The site on this NYN domain-containing protein from Nocardioides poses a mixed chemical problem. Hydrophobic side chains, which are best shielded from water, lie among charged groups and backbone atoms that need polar partners if they are covered. A binder has to accommodate both, across helices, loops and a strand. Our starting point was an 82-residue minibinder.

Target sequence: MSSNLAAVLPLKAAHSPRGRQLILVDIENVVGGAVLTPAAARWARTQIESVLSVRADDHVVIGMSHVGLFDSALAWPGKKYVVNSGPNGADLALLAEMESVRVERYDEVVLVSGDGIFTEAVSALIDRGARVTVLTHRAHCSKRLRLAAHETVDLQPGHNISSDNGAAR

Starting binder sequence: SSNEIYIYNIPKNITREAGVIFIINALSRQLAITREEEAELAEAGGSEEDEEERARLRRLRRLLIYLIRAARRKLRRIRAAQ

Predicted complex (target, then binder):
Amino acid sequence: MSSNLAAVLPLKAAHSPRGRQLILVDIENVVGGAVLTPAAARWARTQIESVLSVRADDHVVIGMSHVGLFDSALAWPGKKYVVNSGPNGADLALLAEMESVRVERYDEVVLVSGDGIFTEAVSALIDRGARVTVLTHRAHCSKRLRLAAHETVDLQPGHNISSDNGAAR
Amino acid sequence: SSNEIYIYNIPKNITREAGVIFIINALSRQLAITREEEAELAEAGGSEEDEEERARLRRLRRLLIYLIRAARRKLRRIRAAQ
Repeated sequence: MSSNLAAVLPLKAAHSPRGRQLILVDIENVVGGAVLTPAAARWARTQIESVLSVRADDHVVIGMSHVGLFDSALAWPGKKYVVNSGPNGADLALLAEMESVRVERYDEVVLVSGDGIFTEAVSALIDRGARVTVLTHRAHCSKRLRLAAHETVDLQPGHNISSDNGAAR
Repeated sequence: SSNEIYIYNIPKNITREAGVIFIINALSRQLAITREEEAELAEAGGSEEDEEERARLRRLRRLLIYLIRAARRKLRRIRAAQ
């Protein structure tokens, strides 16, 4: 008797990795604010991993402001953490990563954020030959960003979106 | 890029106390690298590009020192709660 696993249900075939992924995580966007507790960081990790299959050879970069560093890094260890100070620091840290990426090293770039600030960077990655998927809460996804990406995938499947409490967040 | 801090490879099976210690050590290593870069750039010329890089390194050094102090405070609180 096994529970029905998230890897099958949320699904969707569009995110079965075929090759190496670059996964850029705007963890404050997933949480809806600064990461102030270990529980918030664990929840964000769970939401992402329920939809996205993350393999050992995938490159995960998690961006955050300095406020969330300890809780994010301890709740989701073994990854690259980019921290930037100041307003929009997490966004700026991830934007810098997107500017420097060698797109030919990856079969797909996954951006976990709905923030419109990423729109031009996504377009530039695509112009350089990257396949870009945006993974985010649909209610918080910028229309411009959705239109720029090859594909968007919702973090919260329909069942979890209804009236569920903190598990939906 | 400019004020970025990088921490890699935090072990998965690590206590909260040991994790904070790991982070302090990672920040301290980056601080040492930042200070070395400042020293090297102090030997460089006075170009506008060099001055902007010196300013970036000063800001990064200050942020790293702040974060190390914050991490040490967090470590003391963890130890006091045990």

All structures and effects described here were computed, and none was measured. Each variant was compared with the parent sequence, meaning the best design up to that point. At the outset, the model could not place the binder on the target with confidence.

Following the mutation of Q to E at position 30, the complex was predicted to show essentially unchanged binding. The glutamate put a negative charge on the binder's first helix but found no lasting partner on the target, and the parent sequence stayed as it was.

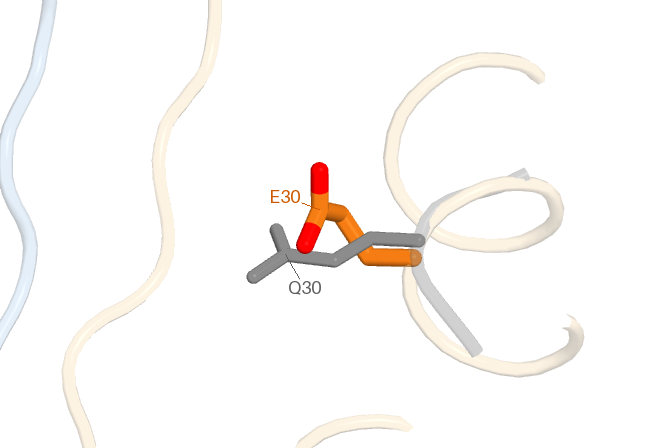
Q to E at binder position 30, with no target residue near enough to draw; in the close-ups the old side chain is gray, the new one orange and target residues blue. Only one of the repeated predictions is pictured each time, with dashes for its possible hydrogen bonds; the description keeps to bonds found in a majority of the models.

Our model estimated that K to R at position 74 made little difference to binding. This exchange in the second helix preserved the positive charge, and the binder's placement remained uncertain, leaving no contacts to interpret. It was not kept.

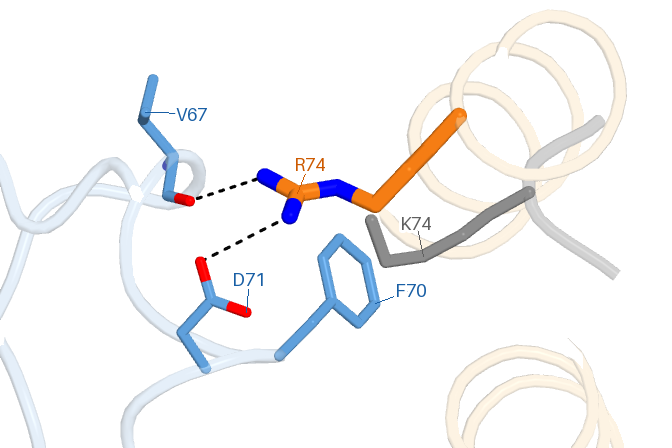
K to R at binder position 74, with target V67, F70 and D71.

The variant with I to T at position 7 was predicted to outperform the parent sequence. The binder now had a defined pose, with T7 of its strand lying against target K80. Threonine retains the β-branching that suits a strand and is more polar than isoleucine, perhaps making it a better neighbor for lysine, though this contact hardly explains the whole pose. T7 was carried forward.

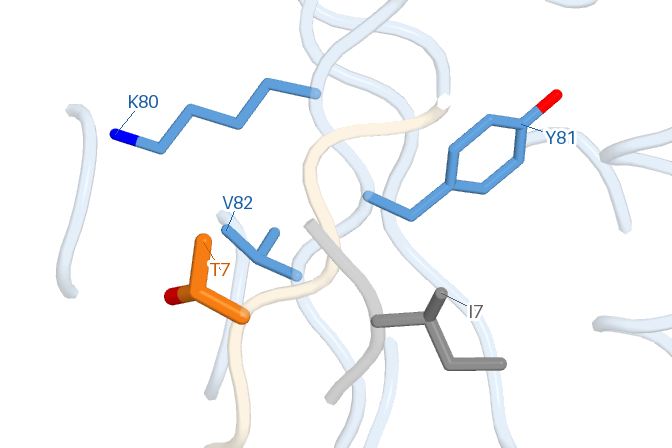
I to T at binder position 7, with the old binder laid onto the new pose beside target K80, Y81 and V82.

After Y to Q at position 8, predicted binding was severely impaired. In the parent sequence, this strand tyrosine hydrogen-bonded to target H66 and nestled against H66, L69 and V83, while its backbone paired with target Y81. With glutamine, the pose was no longer reliable. A flexible amide presumably could not replace the ring's packing surface.

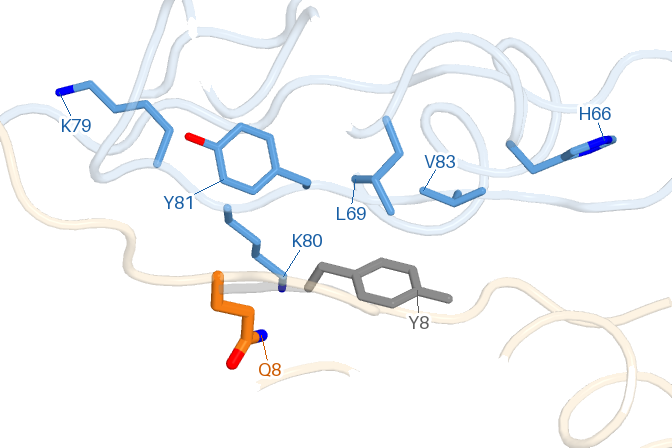
Y to Q at binder position 8, with target H66, L69, Y81 and V83.

We estimated that Y to W at position 8 also sharply diminished binding. The tyrosine's contacts again gave way to an uncertain placement, so aromatic character alone was not enough. The indole is bulkier and holds its hydrogen-bond donor elsewhere, either of which might have spoiled the fit. Y8 stayed.

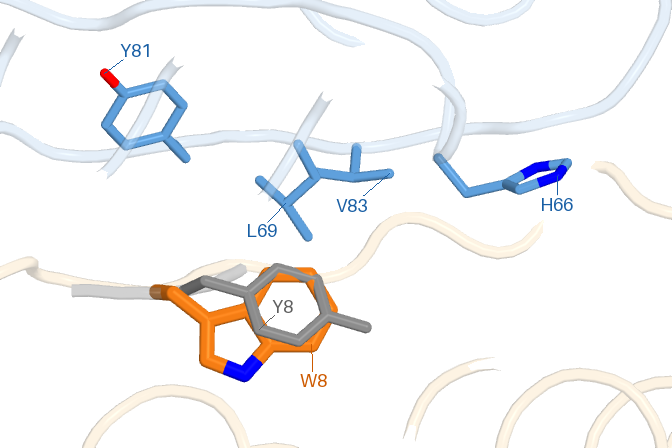
Y to W at binder position 8, with target H66, L69, Y81 and V83.

With N to Q at position 9, the variant roughly matched the parent sequence in predicted binding. The strand asparagine had only grazed target K79 and K80, whereas the longer glutamine hydrogen-bonded to the K79 backbone and rested against K80. An exposed hydrogen bond may gain little over one to water, and the mutation was not adopted.

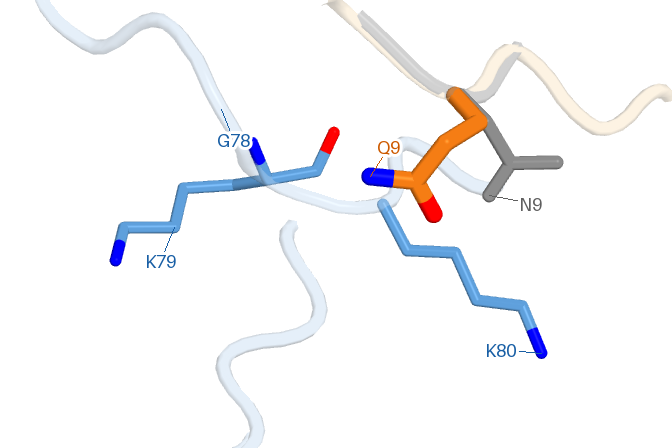
N to Q at binder position 9, with target G78, K79 and K80.

Following A to R at position 70, the computed complex showed improved binding. Alanine, on the second helix, had made no consistent contact. Arginine lay against target F70 and formed a salt bridge with target D71, while binder I23 gained contact with target A73. A long aliphatic stem ending in a positive charge seemed well suited to a phenyl ring beside a carboxylate. This variant became the parent sequence.

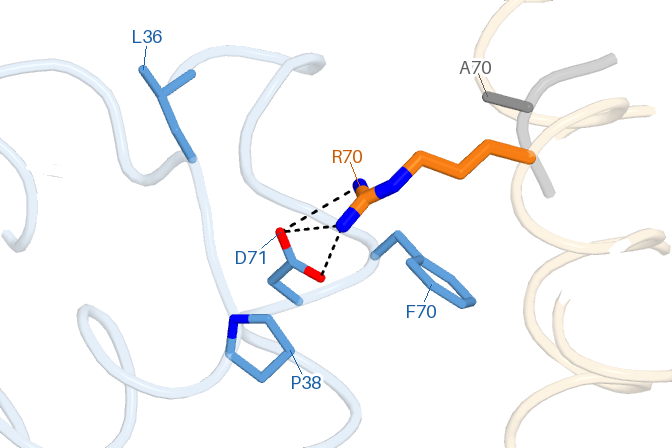
A to R at binder position 70, with target L36, P38, F70 and D71.

The model indicated that L to I at position 60 weakened binding. The second-helix leucine had touched target H66, but isoleucine did not engage the target. Binder I23 also lost target A73, and binder R70 lost target F70. Moving the branch closer to the backbone may have shortened the side chain's reach and shifted the helices. Leucine was retained.

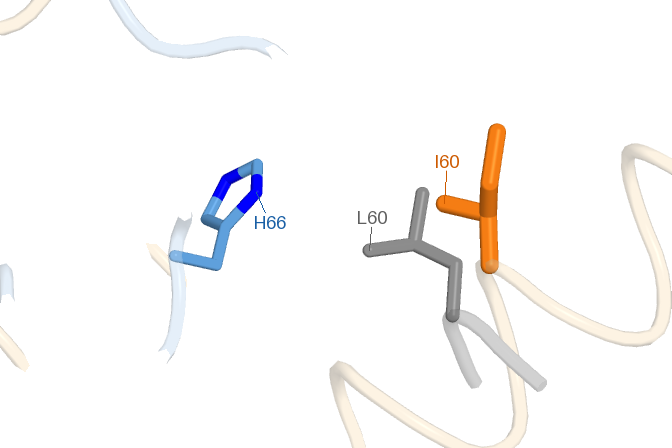
L to I at binder position 60, with target H66.

Set against the parent sequence, R to F at position 70 was predicted to bind less well. The new ring still met target F70 but could not form a salt bridge, although binder K74 now paired with target D71. On the first helix, V20 lost target F70 and L74, and I23 lost target A73. The substitute ion pair apparently did not cover these losses, and arginine stayed.

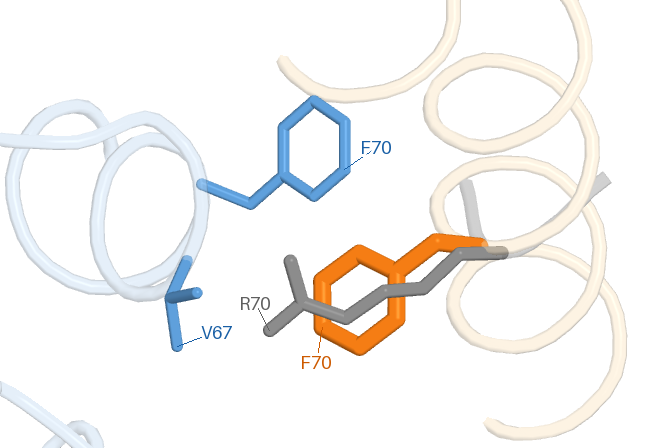
R to F at binder position 70, with the old binder laid onto the new pose beside target V67 and F70.

After L to H at position 64, the modelled complex showed impaired binding. This second-helix leucine had only brushed target H66, and histidine made no persistent contact. Elsewhere, binder R16 reached target L74, R70 hydrogen-bonded to the target V67 backbone, and K74 paired with target D71. However, binder V20 and I23 both left target L74, and I23 also left A73. The more polar ring may have disturbed how the helices sat, and it was rejected.

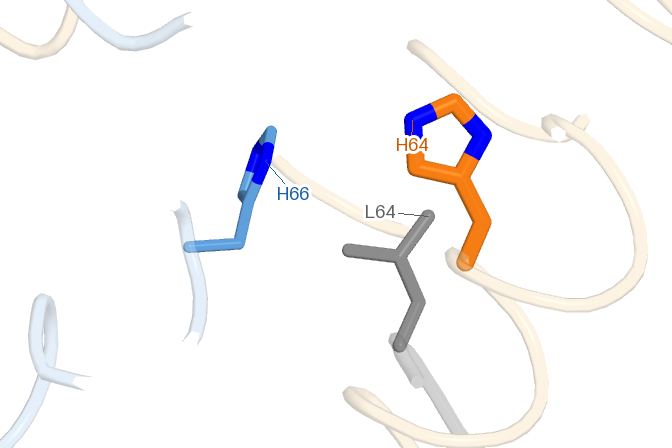
L to H at binder position 64, with target H66.

Our model estimated that L to Q at position 67 boosted binding. Leucine, also on the second helix, had leaned on target H66 and V67. Glutamine instead hydrogen-bonded to the V67 backbone, suggesting that satisfying a backbone group here was worth more than the hydrophobic contact given up. Q67 joined the parent sequence.

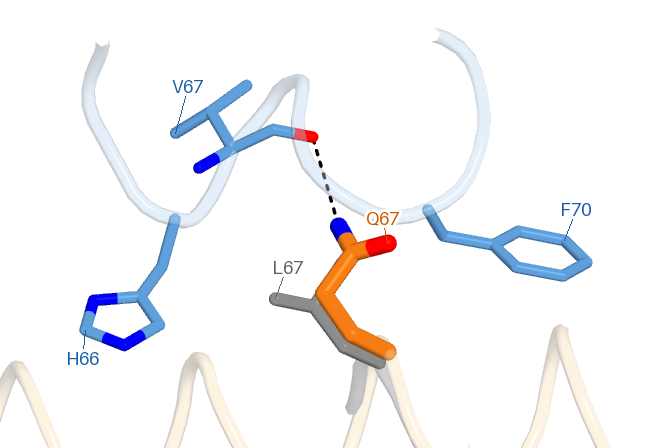
L to Q at binder position 67, with target H66, V67 and F70.

The variant with R to S at position 70 fell far short of the parent sequence in predicted binding. Both the contact with target F70 and the salt bridge to target D71 disappeared. Serine, though polar, was probably too short to reach either.

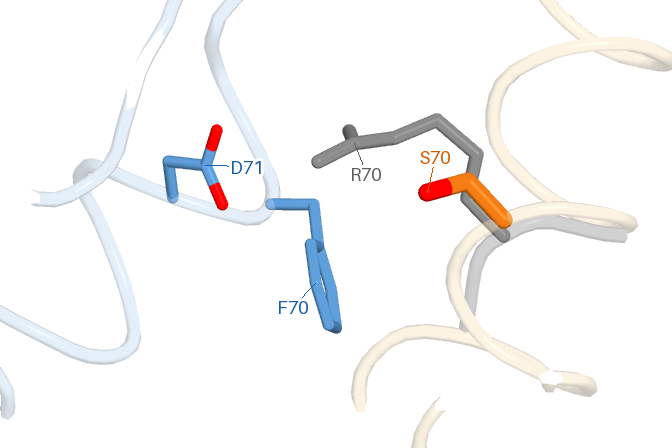
R to S at binder position 70, with target F70 and D71.

Following R to W at position 70, computed binding was greatly impaired. Tryptophan kept contact with target F70 but gave up the salt bridge to D71. As with phenylalanine, a large neutral ring seemed to supply only part of what arginine offered.

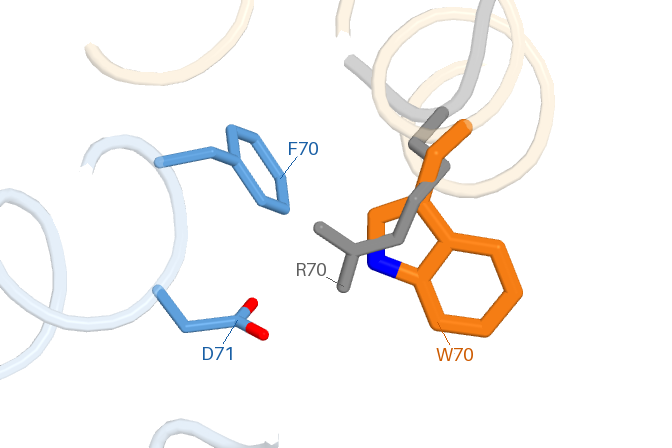
R to W at binder position 70, with target F70 and D71.

We estimated that R to A at position 70 strongly diminished binding. Restoring the original alanine removed both interactions with target F70 and D71, and a new backbone hydrogen bond between binder N3 and target N84 did not compensate. Together, these variants suggested a need for both reach and positive charge, and R70 remained.

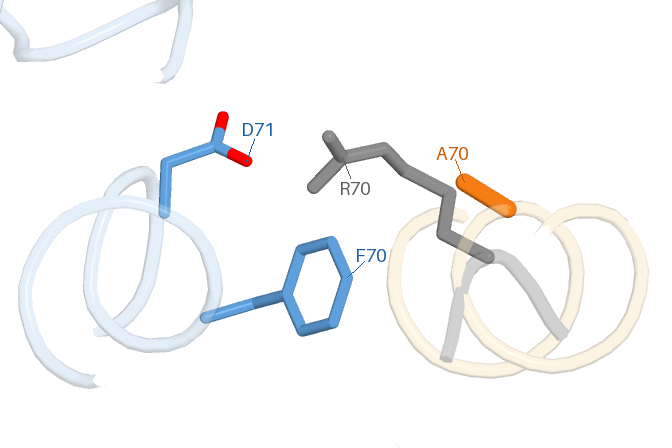
R to A at binder position 70, with target F70 and D71.

With G to L at position 19, the variant was predicted to outperform the parent sequence by a wide margin. Glycine had offered the target nothing from the first helix, whereas leucine settled against target A73 and L74. It probably buried this hydrophobic patch and may also have steadied the helix. Binder S2 and N3 gained backbone hydrogen bonds to target G86 and N84, respectively. Binder Y8 traded its packing against target H66 for Y81, and I10 left target A73 and P77. L19 was carried forward.

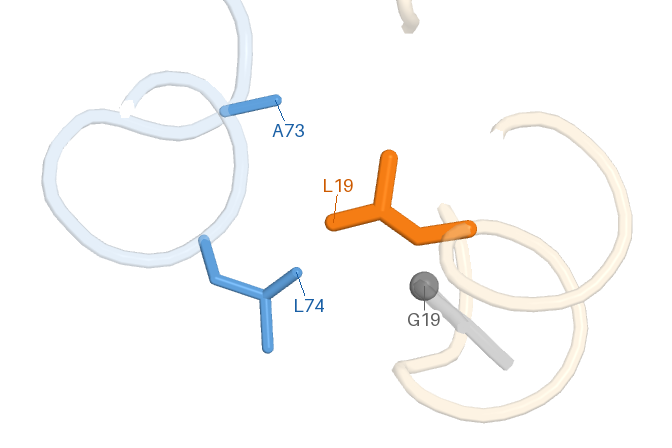
G to L at binder position 19, with target A73 and L74.

After Y to R at position 8, the complex was predicted to bind more weakly. The backbone pairing with target Y81 survived, but the hydrogen bond to H66 and the side-chain contacts with L69, Y81 and V83 did not. Binder T7 gained target V82, while S2 lost its bond to target G86 and Y6 lost contact with target H66. A flexible, charged side chain appeared ill suited to this largely hydrophobic spot.

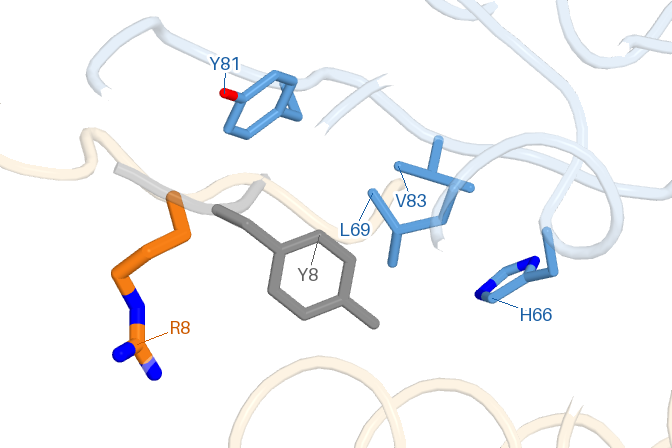
Y to R at binder position 8, with target H66, L69, Y81 and V83.

The model indicated that Y to F at position 8 reduced binding. Phenylalanine preserved the contacts with target L69 and V83 and the backbone pairing with Y81, but lost the H66 hydrogen bond and the packing against Y81. Binder I10 gained target A73, P77 and a backbone bond to G78, while binder S2, N9 and K12 lost their links to target G86, K80 and A56, respectively. Since only a hydroxyl was removed, that group probably helped position the strand. Tyrosine was kept.

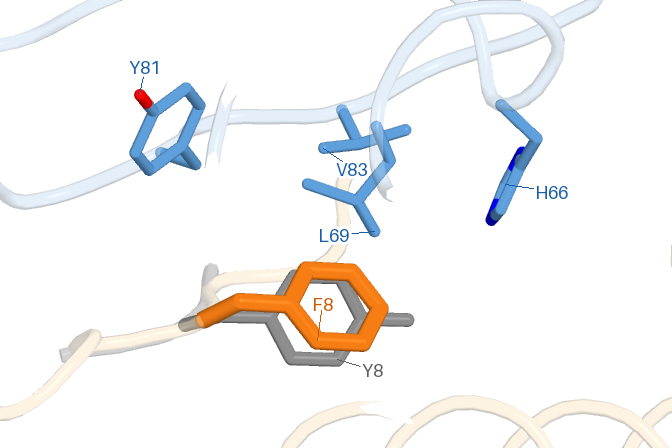
Y to F at binder position 8, with target H66, L69, Y81 and V83.

The best design overall therefore carried I to T at position 7, G to L at position 19, L to Q at position 67 and A to R at position 70. It had a confidently modelled interface and far better predicted binding than the starting design.

Final binder sequence: SSNEIYTYNIPKNITREALVIFIINALSRQLAITREEEAELAEAGGSEEDEEERARLRRLRRLLIYQIRRARRKLRRIRAAQ

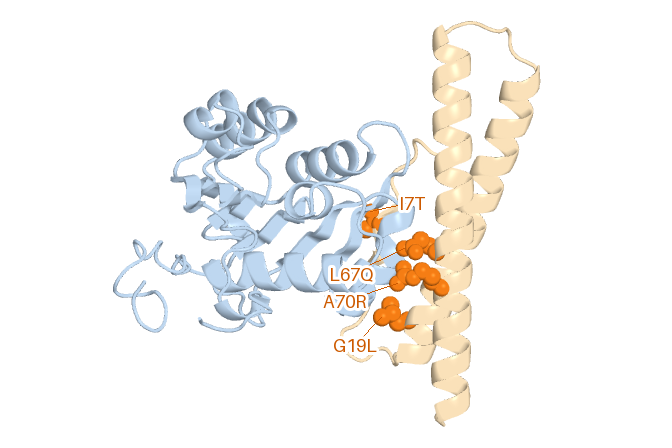
The final complex, with the target pale blue, the binder pale orange and the side chains that differ from the start as orange spheres.

For this target, the predictions favored a binder strand paired with the backbone of target Y81 and V83, with threonine at position 7 beside target K80. At position 8 they favored tyrosine, with a ring for target L69, Y81 and V83 and a hydroxyl for H66. On the helices, they favored a hydrophobic leucine at position 19 over target A73 and L74, and leucines at positions 60 and 64, which finally lay against target S85 and against H66 and V67, respectively. The favored polar side chains were glutamine at position 67, hydrogen-bonded to target D71 and the V67 backbone, and arginine at position 70, which spanned target F70 and D71 and finally also bonded to the L36 backbone.

The predictions argued against glutamine, tryptophan, arginine or phenylalanine at position 8, small or neutral aromatic side chains at position 70, isoleucine at 60, histidine at 64 and leaving glycine at 19.